# Antibody Fv design against a DUF370 domain-containing protein

The target was a DUF370 domain-containing protein from an uncultured Clostridium species, possibly a single domain of it.

Target sequence: MLVSIGFENYINKDEVVAVVSAKSAPSKRMIEGAREQNLLVDATMGKMTNTILVMKSRHVVLSHNMKGTIVKRFNSCIK

Starting Fv, heavy and light: VH: QVQLQESGPGLVKPSQTLSLTCTVSAYSISRGYNWNWIRQHPGKGLEWIGYIFNSGSIRYNPSLKSRVTISRDTSKNQFSLKLSSVTAADTAVYYCARLDTWAVFDSWGQGTTLTVSS VL: DIQMTQSPSSLSASVGDRVTITCRASQNDDDDVAWYQQKPGKVPKPLIYSDSGSDSGVPSRFSGSGSGTDFTLTISSLQPEDVATYFCHQVSDTGSTFGAGTKLELK

Co-folded model of the target and the binder:
């Protein structure tokens, strides 16, 4: 099931481990670690990162969309 | 620590093309972040010129778009600015800068002064 | 085109004063702004992320607030070393936009 994460980018919600806010001190270290390992997917188009999605594959996906917006989209797929 | 360094001629004549290069060390420009050119006119504020994404995609300030070309050379870890048909109004300090994942310019070059004079 | 309208363009204040600088975006796209300090002859230095991240090394007297189109940088108690020009910045669909700057001087 594909769910929008902004800017015409989509994510398979069945492969998501965690949806976390980018507004914490540990988030910077997570992002830079993923970048160094070529595991970072930047879907922000240069806008501020508001949400981090941690994937089962260990990829870290960055979205400008707010965490609450993405969570609502995930929950809408489960009726 | 990522470091950015501008290089270029310092002085150009009106109607010529300015060419500047930003050399980046300690981080690959193709691996992450957005790489920017910004200028500051004497005694005035900052003007964004354009950026190149780590992917190679480019954006330009609409007011300068007709005269600006940004490019990169990933083998030298450099990105460059060309500004055509310069006039005295283009006299400024030119910076290269990195935009981070929180939309903050977290690393700046020291700047290079361009003077447009006959 | 997004414009950032920054006010005031200049101000003078005394040590210990509370200083407020405002920035208004011409449209709302749910972004915060970043604030920069530039001292004479120096490059701009980031002060405030959109949320007040504690990792920046910025003195606690600096704080940012606002949402939508209206944003404020506050210096709770002005110090002599805070004399500088301050800029706001936002990324938009068309690129980056800076405010015109606020020159802060000691009285």
């Amino acid at each position: 099931m594909l769910v929008s994460i902004g800017f015409e980018n989509y994510i398979n919600k069945d492969e998501v481990v965690a949806v976390v806010s980018a507004k914490s001190a540990p988030s910077k270290r997570m992002i830079e670690g993923a970048r160094e390992q070529n595991l970072l997917v930047d879907a922000t188009m240069g806008k501020m990162t508001n949400t981090i999605l941690v994937m089962k594959s260990r990829h870290v996906v960055l979205s400008h969309n707010m965490k609450g917006t993405i969570v609502k989209r995930f929950n809408s797929c489960i009726k | 620590q990522v470091q950015l360094q501008e290089s270029g001629p310092g002085l150009v004549k009106p109607s010529q093309t300015l060419s500047l290069t930003c050399t980046v060390s300690a981080y690959s420009i193709s691996r992450g972040y957005n790489w920017n050119w910004i200028r500051q006119h004497p005694g005035k504020g900052l003007e964004w010129i354009g950026y190149i994404f780590n992917s190679g995609s480019i954006r330009y300030n609409p007011s300068l778009k007709s005269r600006v070309t940004i490019s990169r050379d990933t083998s030298k870890n450099q990105f460059s600015l060309k500004l055509s048909s310069v006039t005295a109004a283009d006299t400024a300090v030119y910076y290269c800068a990195r935009l981070d994942t929180w939309a903050v310019f977290d690393s700046w070059g020291q700047g290079t002064t361009l003077t447009v004079s006959s | 085109d997004i414009q950032m309208t920054q006010s005031p363009s200049s101000l003078s204040a005394s040590v210990g004063d509370r200083v407020t600088i405002t920035c208004r975006a011409s449209q709302n796209d749910d972004d915060d702004v970043a604030w920069y300090q530039q001292k004479p002859g120096k490059v701009p230095k980031p002060l405030i992320y959109s949320d007040s991240g504690s990792d920046s090394g910025v003195p606690s007297r600096f704080s940012g607030s606002g949402s939508g189109t209206d944003f404020t940088l506050t210096i709770s108690s002005l110090q002599p070393e805070d004399v500088a020009t301050y800029f706001c910045h936002q990324v938009s669909d068309t690129g980056s936009t800076f405010g015109a700057g606020t020159k802060l001087e000691l009285k």

The site spanned a helical stretch from target K28 to E36, strand residues D42, N50 and L62, and several loops, including M45 to T49. Numbering runs sequentially along each chain rather than following an antibody scheme. All structures and binding outcomes here were computed, not measured. The starting Fv, which had no reliable pose on the target, was the first baseline.

Variant 1. Heavy F53Y/T101D added a hydroxyl in CDR-H2 and an acid in CDR-H3, where the old residues had no established contacts. The edits left the Fv a weaker predicted binder. No dependable pose emerged to explain why.

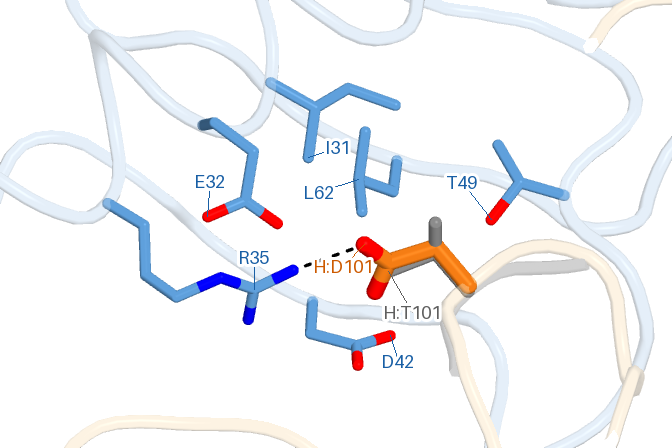
Heavy T101D near target R35, D42 and T49, with the old side chain gray, the new one orange and target residues blue. Throughout, dashed lines are the polar contacts of just the one model drawn; a bond that most other predictions lack is treated as absent in the text.

Variant 2. Light D32F/V91Q replaced a CDR-L1 acid with an aromatic ring and a CDR-L3 valine with an amide, neither with known partners. With these edits, predicted affinity fell. The binding mode remained unresolved.

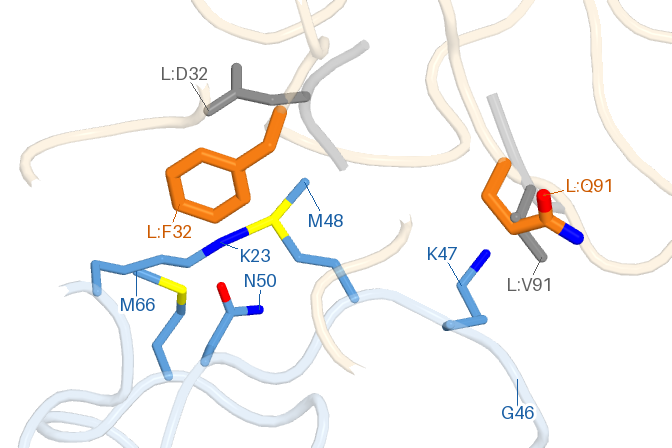
Light D32F/V91Q with target K23, G46, K47 and M48.

Variant 3. Heavy R31K and light D51A exchanged one base for another in CDR-H1 and removed a CDR-L2 acid, again without known contacts. The hold on the target was expected to loosen. The model was too uncertain to implicate either edit.

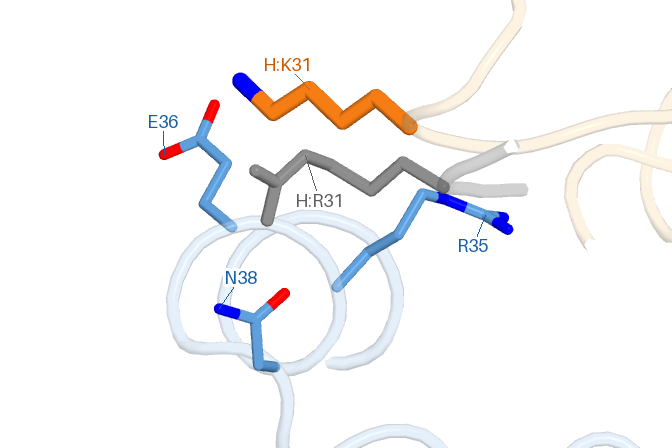
Heavy R31K with target R35, E36 and N38.

Variant 4. Heavy A103I and light D29Q enlarged a CDR-H3 residue and neutralized one in CDR-L1, neither yet placed on the target. After the edits, computed affinity was lower. There was still no trustworthy interface to interpret.

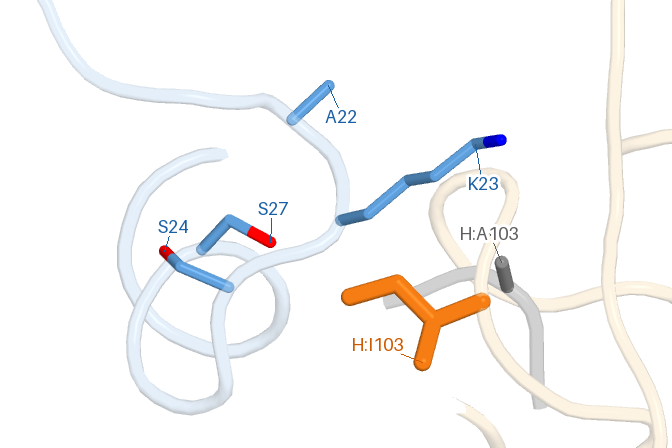
Heavy A103I near target A22, K23, S24 and S27, with the old binder overlaid on the new pose.

Variant 5. Heavy T101D was combined with light D51T/D55A, removing two CDR-L2 acids; none of these positions had defined contacts. The combination roughly preserved predicted binding. The pose stayed uncertain, and the starting Fv remained the baseline.

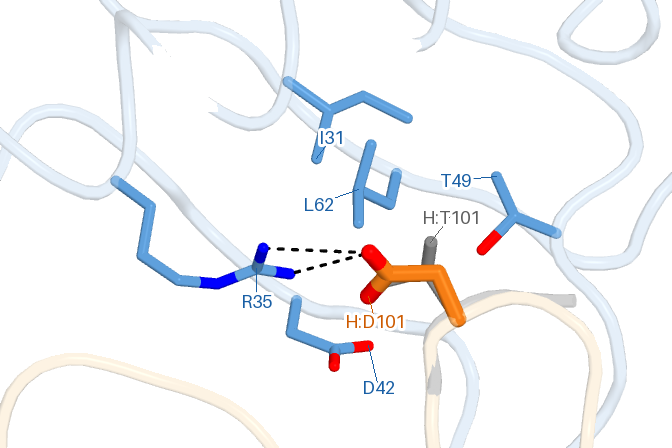
Heavy T101D with target I31, R35, D42, T49 and L62.

Variant 6. Heavy T101D was paired with light D31S in CDR-L1, where neither old residue had an assigned partner. The pair left the Fv a far stronger predicted binder and became the baseline. In a now credible pose, heavy D101 formed a salt bridge with target R35, hydrogen-bonded to T49 through the backbone and packed against L62, despite the nearby acids E32 and D42. Light S31 only grazed target M48 and H64. Since heavy T101D had not sufficed in variants 1 and 5, removing the light-chain acid may have let this interface form.

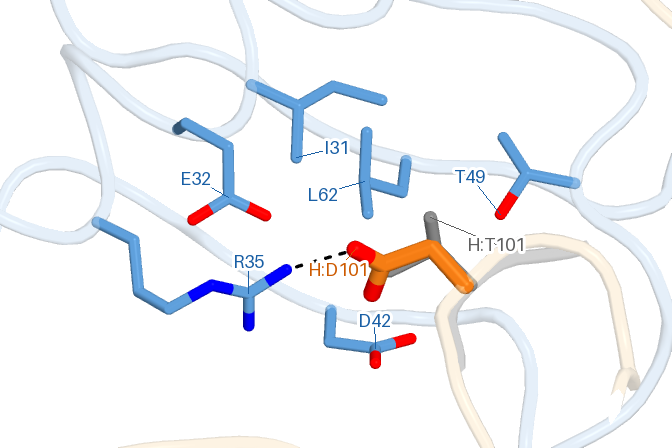
Heavy T101D with target E32, R35, D42, T49 and L62.

Variant 7. Heavy R31K/Y51F changed an arginine lying against target E36 and a CDR-H2 tyrosine hydrogen-bonded to the target M45 backbone. With these edits, predicted affinity rose, and both were carried forward. Heavy K31 formed a salt bridge with target E36, while heavy F51 just brushed M45. The charge pair plausibly outweighed the lost hydrogen bond, although heavy R31K had not rescued the unsettled design of variant 3.

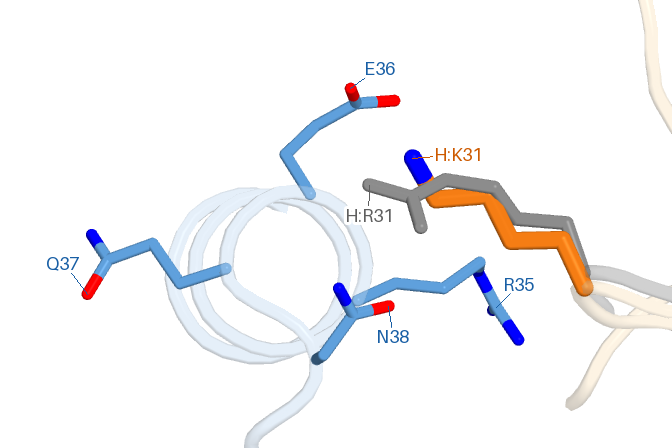
Heavy R31K with target R35, E36, Q37 and N38.

Variant 8. Heavy Y33R came with light D29E/S92D. Heavy Y33, in CDR-H1, had hydrogen-bonded to target E32 and packed against R35. Light D29 had paired with target K47 and made a backbone hydrogen bond to H64, and light S92, in CDR-L3, had grazed K47. Binding was predicted to hold about steady, and the baseline stood. Heavy R33 gained a salt bridge with target E32 but sat near the positive R35, so attraction and repulsion may have cancelled. The light-chain contacts were unchanged.

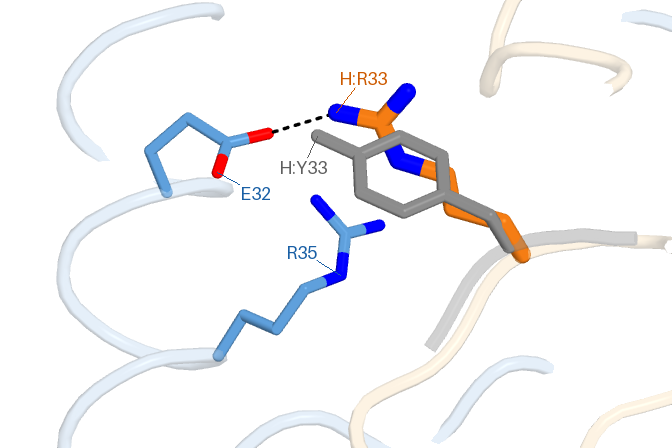
Heavy Y33R with target E32 and R35.

Variant 9. Heavy Y27L and light S31M altered two peripheral residues, a CDR-H1 tyrosine skimming target R35 and the serine beside target M48 and H64. Afterwards, computed affinity was much lower. Heavy L27 had no stable contact, and light M31 grazed target K47. The salt bridges to target E36 and from light D29 to K47 disappeared, as did heavy W102's hydrogen bond to the A22 backbone, while heavy K31 shifted to hydrogen bonds with N38 and the E36 backbone. The bulkier methionine may have displaced the Fv, though neither edit was tested alone.

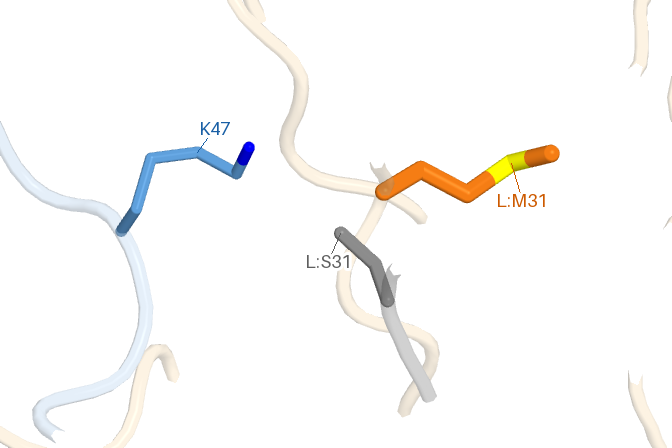
Light S31M near target K47, with the old binder overlaid on the new pose.

Variant 10. Heavy F53Y and light Y49F changed a ring resting on target M45 and G46 and a framework tyrosine against target K28. The edits largely preserved modelled binding and were not kept. Heavy Y53 hydrogen-bonded to target D42, while light F49 lost steady contact, possibly an even trade.

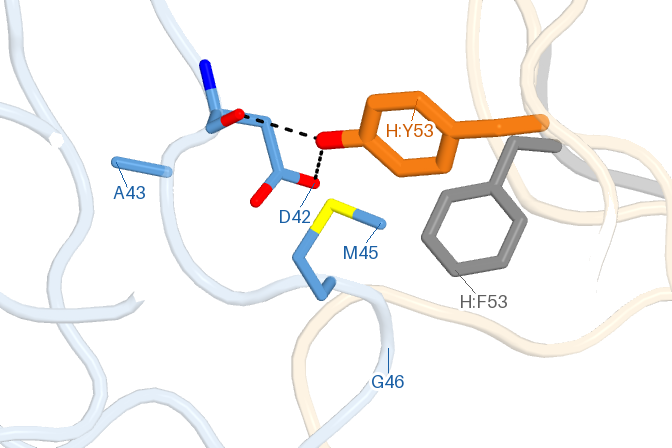
Heavy F53Y with target D42, A43, M45 and G46.

Variant 11. Heavy D101L/A103M replaced the aspartate engaging target R35, T49 and L62 and the alanine against target M48. This left the Fv a far weaker predicted binder, with no reliable pose. Leucine cannot form the salt bridge, and methionine may have crowded a space suited to alanine; either could have contributed.

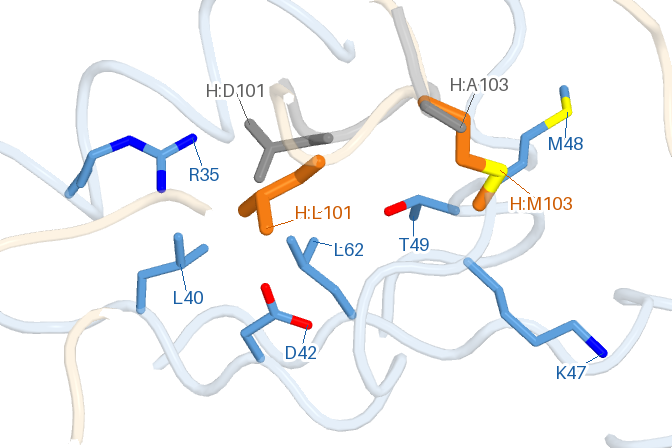
Heavy D101L/A103M near target R35, M48, T49 and L62, with the variant overlaid on the earlier pose.

Variant 12. Heavy Y33F and light D30G removed the hydroxyl bonded to target E32 and a CDR-L1 side chain lying against target M66. With these edits, predicted affinity fell. Heavy F33 still packed against target R35, and light G30 kept the backbone hydrogen bond to target N50. The missing E32 bond, the lost M66 packing or glycine's flexibility could account for the drop.

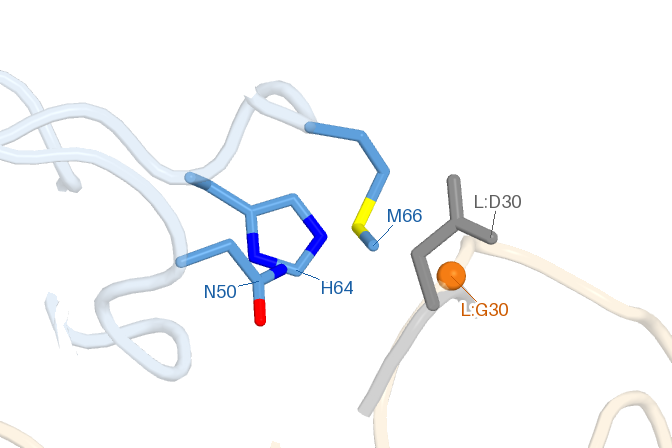
Light D30G with target N50, H64 and M66.

Variant 13. Light D29E/S31D lengthened the acid paired with target K47 and restored an acid where serine had grazed target M48 and H64. The hold on the target was expected to loosen sharply. Light E29 kept its contacts and light D31 pressed against target M48 and H64, but light D30 lost target N50 and M66, and heavy K31 lost its salt bridge. Because light D29E had been tolerated in variant 8, S31D was the likelier cause, perhaps by forcing a charge against methionine within an already acidic loop.

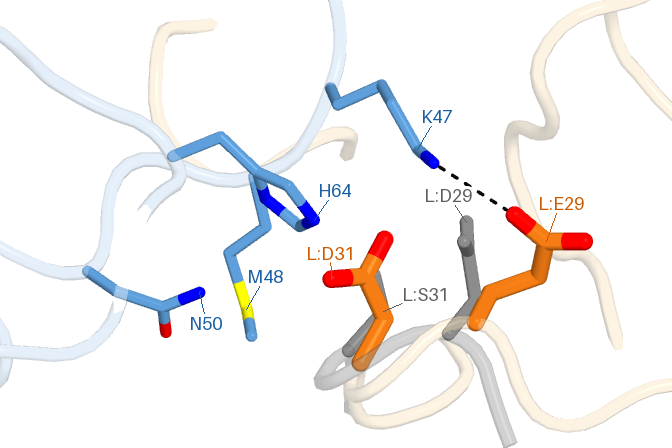
Light D29E/S31D with target K47, M48, N50 and H64.

Variant 14. Heavy L99F and light Y49F changed a CDR-H3 leucine just reaching target G46 and the tyrosine against target K28. After the edits, computed affinity was far lower. The pose became unreliable. Light Y49F had been tolerated in variant 10, suggesting that a rigid ring at heavy 99 did not fit.

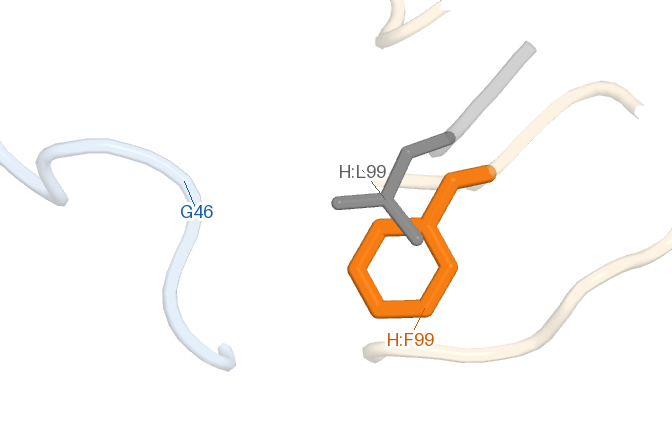
Heavy L99F with target G46.

Variant 15. Heavy F53N came with light D32S/V33A. Heavy F53 had covered target M45 and G46, light D32 had paired with target K23 and packed against M48, and light V33, in CDR-L1, had no steady contact. The edits tightened predicted binding and formed the new baseline. Heavy N53 only brushed target M45, but heavy F51 now packed against M45 and G46, and heavy S57 against M45. Light S32 kept the M48 contact without the salt bridge, light A33 stayed off the target, and heavy W102 lost its bond to the A22 backbone. Smaller side chains may have let CDR-H2 settle closer, though no edit was isolated.

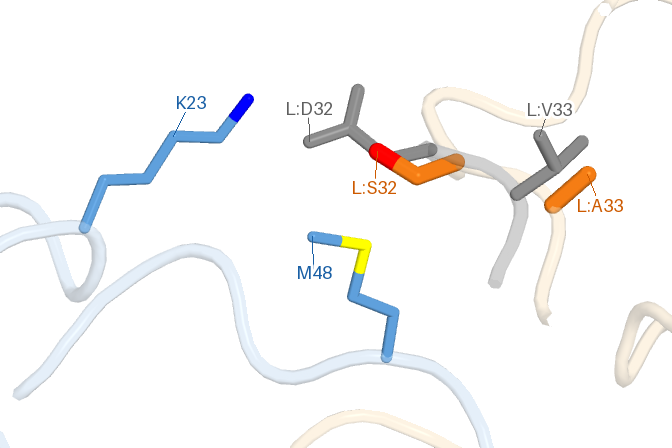
Light D32S/V33A with target K23 and M48.

Variant 16. Heavy F51Y/R59S came with light D51E. In CDR-H2, heavy F51 had packed against target M45 and G46, and heavy R59 had rested on M45 and hydrogen-bonded to its backbone. Light D51 had grazed target K23 and K28. The edits left the Fv a weaker predicted binder. Heavy Y51 barely reached target M45, heavy S59 and S57 lost contact, and light E51 grazed only K23. Heavy W102 regained its A22 bond, which apparently did not offset the uncovering of M45.

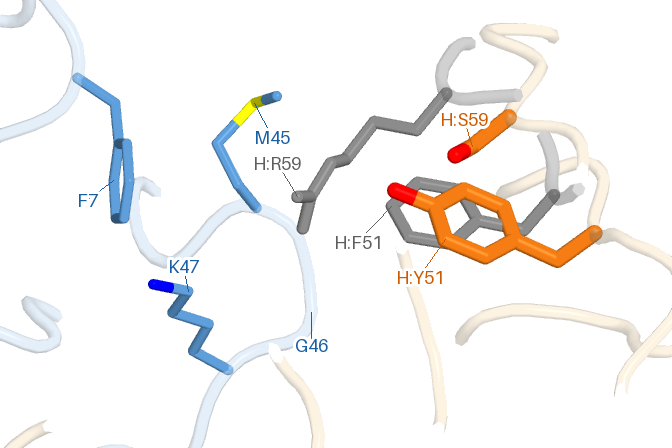
Heavy F51Y/R59S with target F7, M45, G46 and K47.

The best design was variant 15, carrying heavy R31K/Y51F/F53N/T101D and light D31S/D32S/V33A. It had a confidently modelled interface and was predicted to bind far better than the start.

Final sequences: VH: QVQLQESGPGLVKPSQTLSLTCTVSAYSISKGYNWNWIRQHPGKGLEWIGFINNSGSIRYNPSLKSRVTISRDTSKNQFSLKLSSVTAADTAVYYCARLDDWAVFDSWGQGTTLTVSS VL: DIQMTQSPSSLSASVGDRVTITCRASQNDDSSAAWYQQKPGKVPKPLIYSDSGSDSGVPSRFSGSGSGTDFTLTISSLQPEDVATYFCHQVSDTGSTFGAGTKLELK

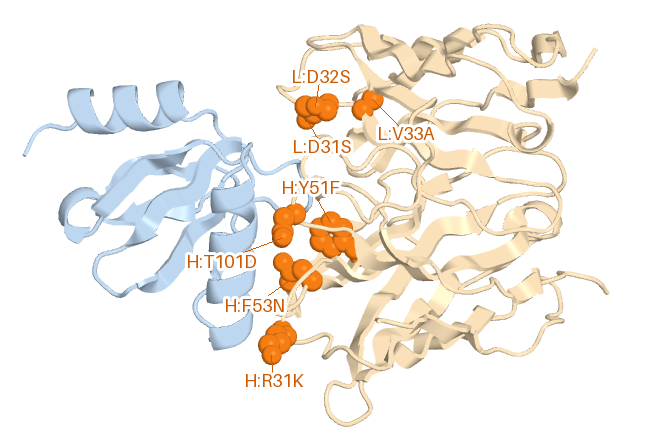
The final complex, with the target pale blue, the binder pale orange and side chains changed from the start as orange spheres.

On the target's helix, the predictions favored an aspartate at heavy 101 for R35 that also made backbone bonds to T49, a lysine at heavy 31 for E36, and a hydrogen-bond donor at heavy 33 for E32. Heavy W102 supplied packing against target K28 and I31. At target M45 and G46 they favored close packing from heavy F51, S57, R59 and L99, along with light V91. Target K47 took acids at light 29 and 93, light D30 held target N50 and M66, and the small heavy A103 and light S32 lay against target M48.

The predictions also favored a small, neutral residue at light 31. They argued against an acid or methionine there, extra bulk at heavy 99 or 103, a hydrophobic replacement for heavy D101, and stripping the contacts around target M45, although each of these inferences rested on edits made in combination.